Mutations in a minibinder designed against a YadA-like family protein

The starting design was an 89-residue minibinder whose three helices lay across the strands of its target, a YadA-like family protein from Gammaproteobacteria. All structures and changes in binding described here were predicted, and none was measured.

Target sequence: MGAIDDRVTNLGDQMQQAFYDTNQRIDDVKKHANAGIAAAMALEAAPYLAGKYTYAVGAAYHGGENAVGVTLRKTADNGRWSLSGGVAAASQGDPSFRVGLSGSFN

Starting design: DLAEFFRRLFRMMVEFMDEAVDVLDRLEKSGDEERMRREAANMLRSMENAFRREFERMRRAYEKNRNRRDFLEALAEAAREMLRFIARQ

Computed backbone of the complex, before any changes:
């Protein structure tokens, strides 16, 4: 009676610990995901000005997490092609970057 | 340090932008739209690959980073320097 009761209690405690550990991992994943979203939101589009380097600085908040971002852009002299790149840092996780090319037809 | 990482990224970005705009301008004048589209995709892919490699190097070097506030401060410092450089151009 006592030995069986002890084993059942120990299994229950192990199950509760596993549940708490899993929930902590889920919360950490959620925080990192929200910070990544904030980082993406902070990457403000820099102006399109022919023949110029332009920049933008942004800040964003999402789901309890904050981020800032810096975008650079170079537009061709004729205004047709524009290249951009940006770097963002958030309150959780590693920094993010993006690159892009945009242009016009006709 | 972390600020040097971001400074290197900004330098790479500017160098890529200068090269890519020059290449696309030449291809536009040639009239070969298919080649222009292909080269634009290749350049974008190349820039993404170079940045990804630098981020992976940084991640390995700072795997035990205990203070994420350092990324925000380092980015701000590097951005101020880059903006001063561009303003002189």
């Amino acid at each position: 009676m006592g030995a069986i009761d002890d084993r059942v209690t120990n299994l229950g405690d192990q199950m509760q610990q596993a549940f708490y550990d899993t929930n902590q991992r889920i919360d950490d994943v959620k925080k990192h995901a929200n910070a990544g979203i904030a980082a993406a939101m902070a990457l403000e589009a820099a102006p399109y000005l022919a023949g110029k380097y332009t920049y933008a600085v942004g800040a964003a908040y999402h789901g309890g997490e904050n981020a800032v971002g810096v975008t650079l852009r170079k537009t061709a002299d004729n205004g047709r092609w524009s290249l951009s790149g940006g770097v963002a840092a958030a309150s959780q996780g590693d920094p993010s970057f993006r690159v892009g090319l945009s242009g016009s037809f006709n | 340090d972390l600020a040097e990482f971001f400074r290197r990224l900004f330098r790479m970005m500017v160098e890529f932008m200068d090269e890519a705009v020059d290449v696309l301008d030449r291809l536009e004048k040639s009239g070969d739209e298919e080649r222009m589209r292909r080269e634009a995709a290749n350049m974008l892919r190349s820039m993404e690959n170079a940045f990804r490699r630098e981020f992976e190097r940084m991640r390995r070097a700072y795997e035990k980073n205990r203070n994420r506030r350092d990324f925000l401060e380092a980015l701000a410092e590097a951005a101020r320097e880059m903006l001063r450089f561009i303003a002189r151009q």

The interface was mostly hydrophobic. Helix 1 ran past target Val70, Leu72, Leu83 and Trp81 to a polar loop carrying Asp77, Asn78 and Arg80. Helix 2 covered target Pro95, Phe97 and Val99, while helix 3 reached target Tyr55 and the stretch from Val87 to Ala90. Each mutant was made from the running best, initially the starting design, and compared with it.

The mutant with M13S and V14I was expected to be a much weaker binder. In helix 1, Met13 had rested on target Leu72 and Gly85, whereas serine made no lasting contact. Binder Ile14 kept valine's contact with target Tyr53 and added Leu72. Losing the long methionine probably left a hollow over the target's glycine, though the mutations were not tested separately.

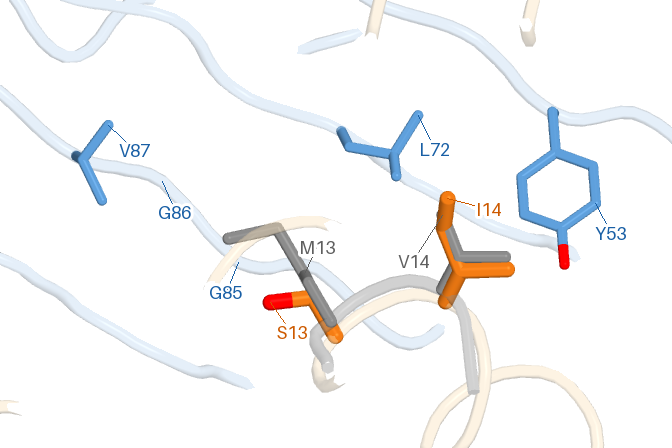
V14I and M13S near target Tyr53, Leu72 and Gly85, with old side chains in gray, new ones in orange and target residues in blue. Dashes in these pictures mark polar contacts in a single prediction; the text goes by what most predictions agree on, which may be fewer bonds.

With A20Q and L75N, predicted affinity was far lower. Ala20 in helix 1 had sat against target Leu83, which glutamine only grazed. Leu75 in helix 3 had covered target Val87, Ala88 and Ala89, but asparagine hardly reached even Ala89. Both amides faced nonpolar surface that presumably offered little in return for shedding their water.

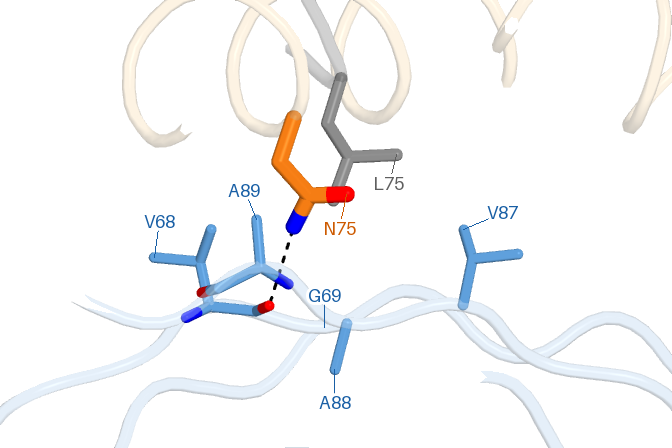
L75N beside target Val68, Val87, Ala88 and Ala89.

A40G and L44M, both in helix 2, weakened the modelled interaction. Binder position 40 only brushed target Leu101 before and after. Methionine retained the leucine's contacts with target Val99 and Gly100 and added Leu83 and Leu101, so these contacts did not explain the decline. Glycine may have made the helix less stable.

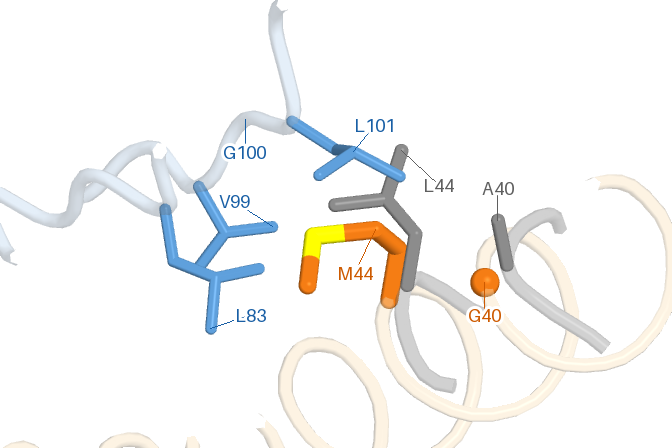
L44M and A40G with target Leu83, Val99, Gly100 and Leu101.

The pairing of V21W and L44Q was predicted to be harmful. In helix 1, tryptophan kept valine's contacts with target Lys74 and Ala76 and spread onto Thr75, Trp81 and Leu83. Binder Gln44 lost target Gly100 and scarcely met Val99. The binder also shifted, and its Val14 and Met17 left target Tyr53. Either the bulky ring or the loss of a hydrophobic leucine could have been responsible.

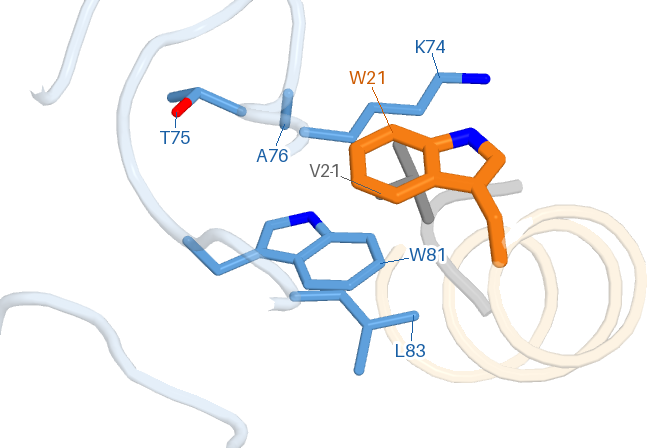
V21W among target Lys74, Thr75, Ala76, Trp81 and Leu83.

After D25T and E28R in helix 1, the modelled interaction was much weaker, and the binder could not be placed reliably. Its Asp25 had only skimmed target Ala76 and Asn78, but its Glu28 had formed a hydrogen bond to target Asn78 and a salt bridge with Arg80. Arginine there would bring two positive charges together, a plausible cause.

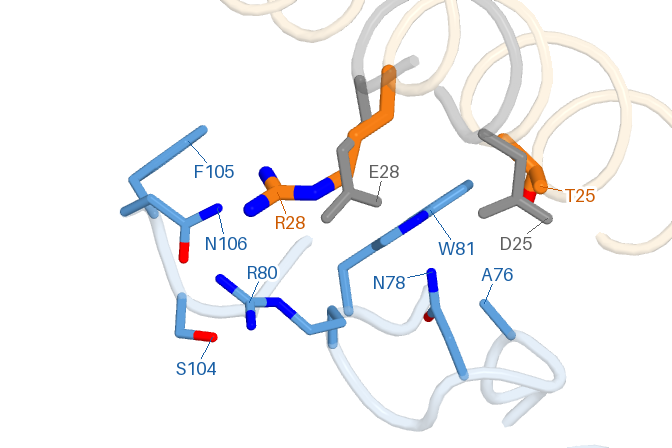
E28R and D25T near target Ala76, Asn78, Arg80 and Trp81.

Predicted affinity fell steeply with F10E and M13H. These helix 1 positions had covered target Val70 and the Leu72 and Gly85 patch, respectively. The mutant had no trustworthy placement from which to read new contacts, but a carboxylate and a polar ring seemed poor partners for that greasy surface.

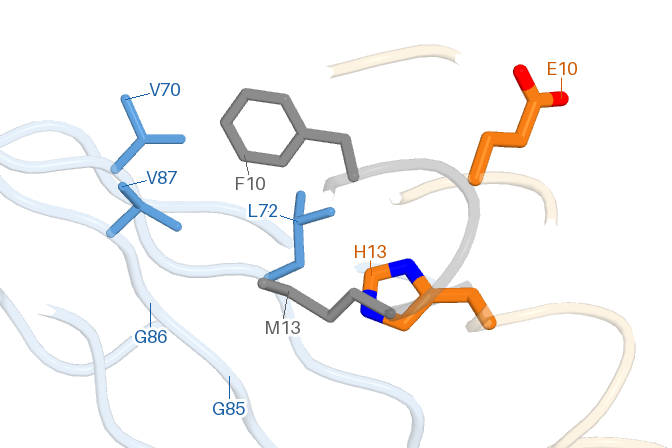
M13H and F10E, overlaid on the earlier design's pose, with target Val70, Leu72 and Gly85.

A mutant carrying D25E and M47L was expected to be a weaker binder. The longer Glu25 reached target Trp81 but lay near the like charge of Asp77. In helix 2, Leu47 touched target Val99 as methionine had. Elsewhere, binder Phe6 lost target Val87, and binder Glu33 lost its salt bridge with target Arg80. The contacts did not single out either mutation.

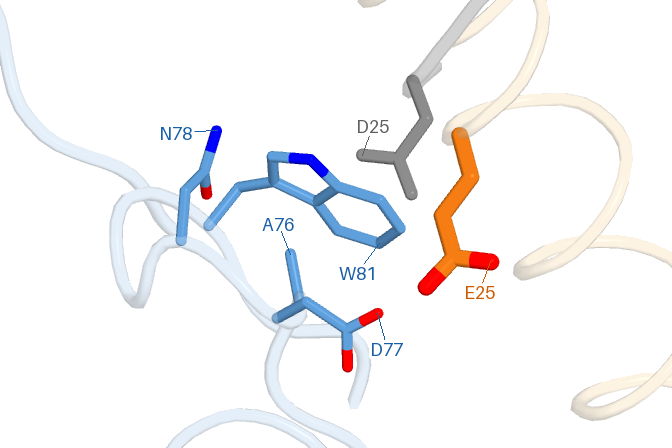
D25E alongside target Ala76, Asp77, Asn78 and Trp81.

Together, D18E and E28M were predicted to be very harmful, leaving the binder's position uncertain. Asp18 in helix 1 had been hydrogen-bonded to target Tyr53, and a longer acid might have fitted less well. Methionine at binder position 28 had no charge to offer target Arg80 and was a poor hydrogen-bond partner for Asn78.

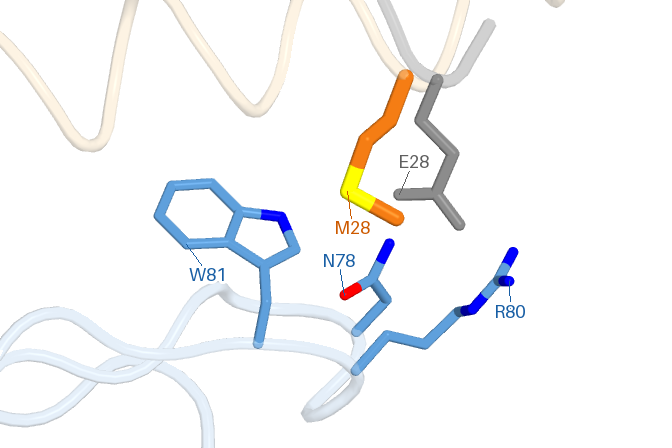
E28M with target Asn78, Arg80 and Trp81.

For L24V with E28R, predicted affinity was far lower, and no dependable arrangement of the complex emerged. Leu24 in helix 1 had leaned on target Trp81, which the shorter valine might not reach. All three mutants lacking binder Glu28 had behaved alike, suggesting that it anchored this end of the helix, although each carried a second mutation.

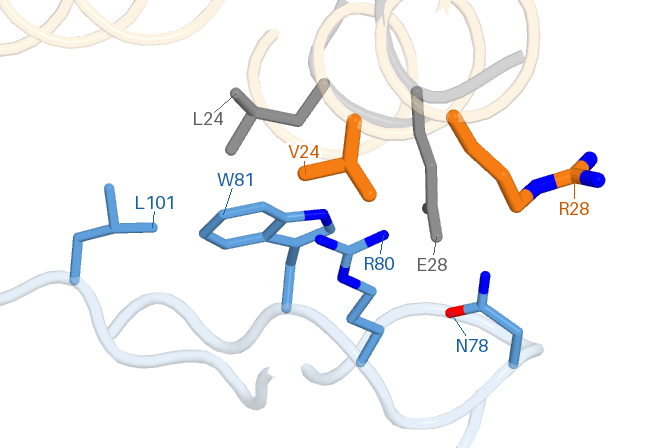
E28R and L24V, superimposed on the earlier design's pose, near target Asn78, Arg80 and Trp81.

Combining D25E with F71Y left the modelled interaction about as strong as before, and neither mutation was kept. Binder Glu25 met target Ala76 and hydrogen-bonded to the backbone of Asp77, a gain perhaps offset by the closeness of the two acids. In helix 3, tyrosine lay on target Pro95 as phenylalanine had, so either ring appeared acceptable.

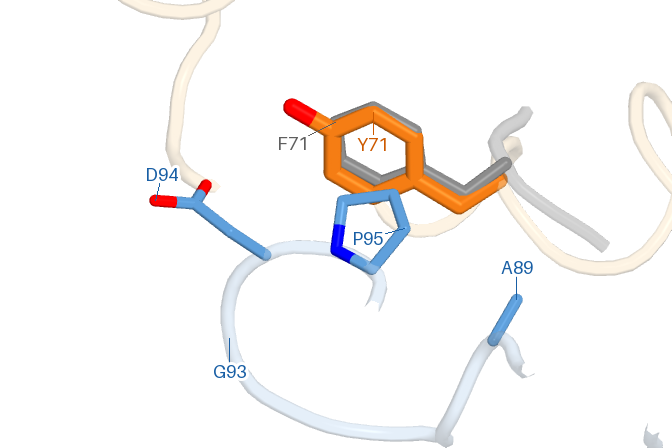
F71Y beside target Ala89, Gly93, Asp94 and Pro95.

The F51M and E81D mutant was expected to be a stronger binder and became the running best. In helix 2, methionine took over phenylalanine's contact with target Phe97, while position 81 in helix 3 made no persistent target contact with either acid. Binder Asp18 gained a salt bridge with target Lys74. Flexible methionine may have settled more easily against the target's ring, but its share of the gain was not isolated.

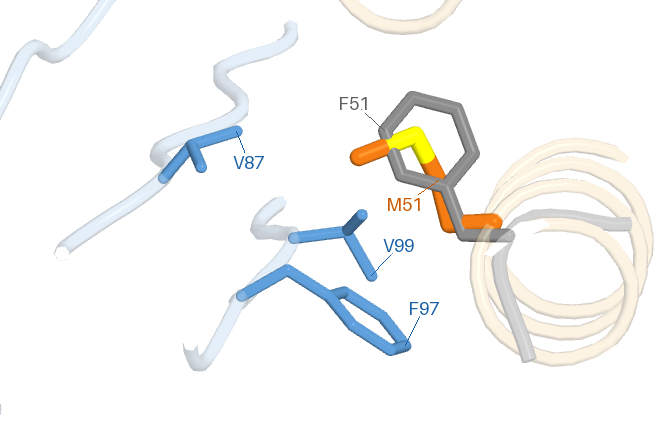
F51M near target Val87, Phe97 and Val99.

On that background, M17I and F55H made the modelled interaction much weaker. Met17 in helix 1 had stretched across target Leu72, Arg73, Lys74, Leu83 and Ser84. The shorter, branched isoleucine kept only Lys74 and Leu83 of these and picked up target Tyr53. In helix 2, histidine traded phenylalanine's packing against target Pro95, Ser96 and Phe97 for contact and a hydrogen bond with Asp94. The new bond apparently could not repay the packing lost at the two sites.

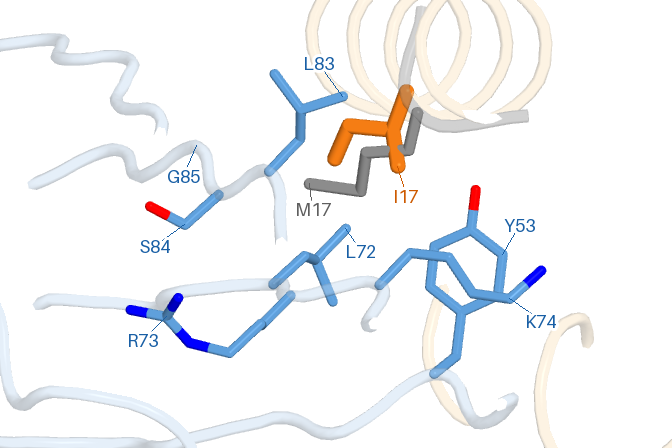
M17I among target Tyr53, Leu72, Arg73, Lys74, Leu83 and Ser84.

Predicted affinity was lower with M17F and R59S. Binder Phe17 preserved most of methionine's contacts but exchanged target Arg73 for Tyr53, and neighbouring binder Asp18 lost its salt bridge with target Lys74. In helix 2, serine replaced arginine's salt bridge to target Asp94 with a hydrogen bond. The rigid ring, the missing charge pairs or both may have mattered.

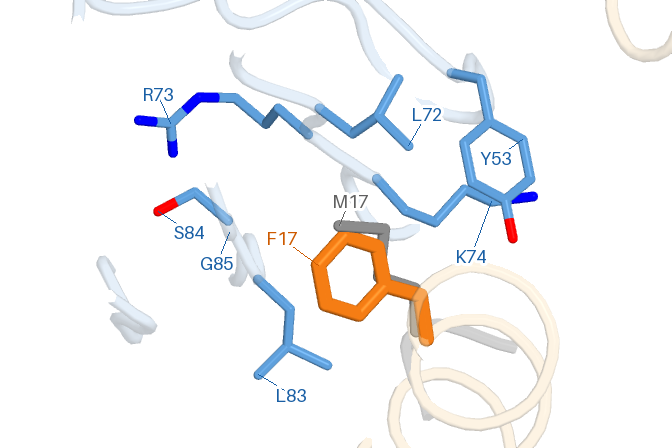
M17F with target Tyr53, Leu72, Arg73, Lys74 and Leu83.

M17I paired with R59E was predicted to be harmful. Isoleucine again gave up target Leu72 and Arg73 while gaining Tyr53, and binder Glu59 faced target Asp94 with a like charge in place of a salt bridge. The drop was smaller than for M17I with F55H, hinting that losing binder Phe55 cost more than reversing this charge.

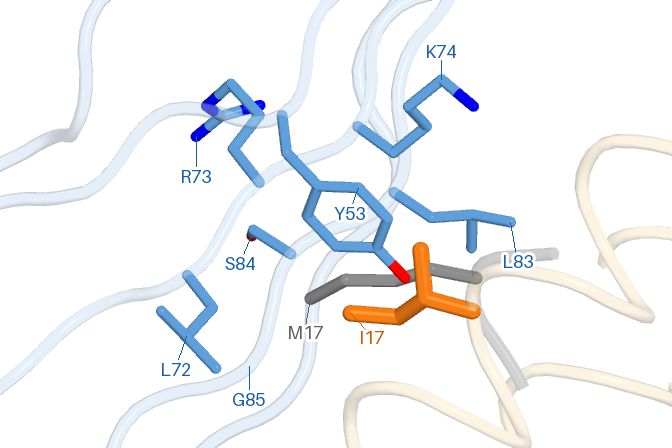
M17I beside target Tyr53, Leu72, Arg73, Lys74 and Ser84.

Introducing F10W and L44T weakened the modelled interaction. The larger ring at binder position 10 moved from target Val70 to Leu72. In the running best, Leu44 had covered target Val99, Gly100 and Leu101, whereas threonine made only glancing contacts. It was probably too short and polar for that patch, though the tryptophan may also have contributed.

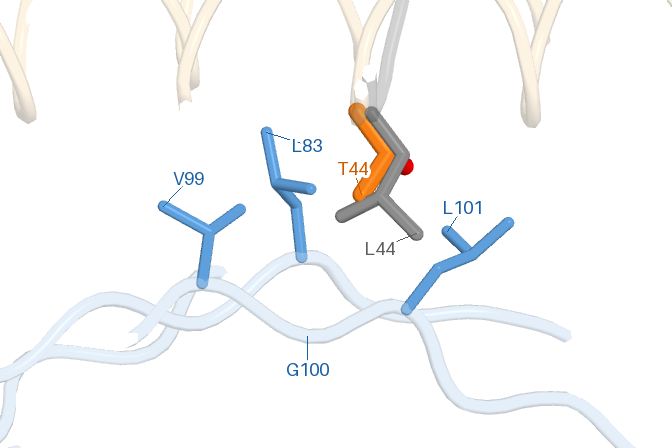
L44T near target Leu83, Val99, Gly100 and Leu101.

With D25E and E33R, predicted affinity was higher, and this mutant became the running best. Where binder Asp25 had merely sat near the charge of target Asp77, glutamate pressed against target Ala76, Asp77 and Trp81 and hydrogen-bonded to the Asp77 backbone, although the like charges stayed close. In helix 2, Arg33 gave up the salt bridge with target Arg80 and found no stable partner. Binder Glu28 gained a hydrogen bond to target Trp81, while binder Asp18 lost its bridge to target Lys74. A closer fit around the loop may have helped, but D25E had brought no gain in its other pairings and could not be credited alone.

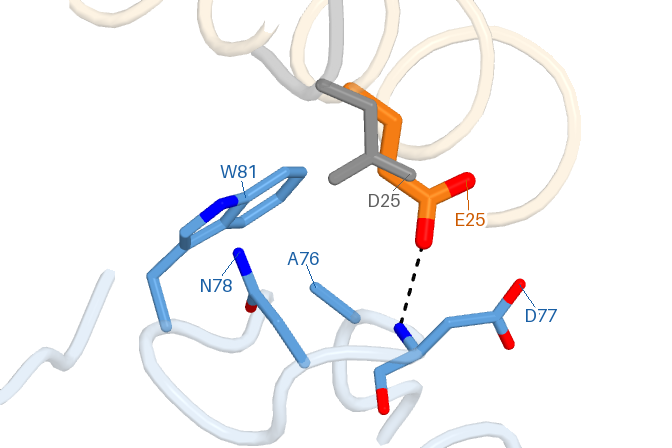
D25E with target Ala76, Asp77, Asn78 and Trp81.

The best design overall carried D25E, E33R, F51M and E81D. Its interface was predicted with confidence, and it was expected to be a much stronger binder than the starting design.

Final design: DLAEFFRRLFRMMVEFMDEAVDVLERLEKSGDRERMRREAANMLRSMENAMRREFERMRRAYEKNRNRRDFLEALAEAARDMLRFIARQ

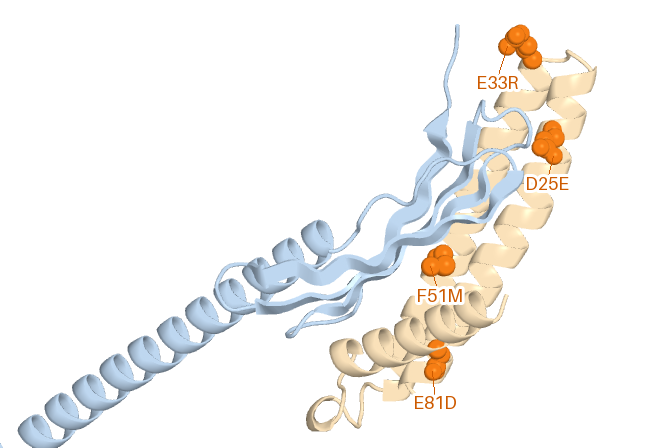
The whole final complex, with the target in pale blue, the binder in pale orange and the side chains changed by D25E, E33R, F51M and E81D as orange spheres.

As far as paired mutations could show, the predictions favored a hydrophobic face over the target's strands, with complementary charges at its loops. On helix 1, that meant Phe10 over target Val70 and long, flexible methionines at 13 and 17 around target Leu72. On helix 2, it meant Leu44 against target Val99, Met51 against target Phe97 and aromatic Phe55 over target Pro95 and Phe97. On helix 3, it meant Leu75 across target Val87 to Ala89 and an aromatic ring at 71 on target Pro95. At the edges, the predictions favored binder Glu28 facing target Asn78 and Arg80, binder Arg59 facing target Asp94, and binder Glu25 together with Arg33. They disfavored small or polar replacements in the hydrophobic face, isoleucine or phenylalanine at binder position 17, glycine at 40, tryptophan at 10 or 21 and, most consistently, removal of the acid at 28.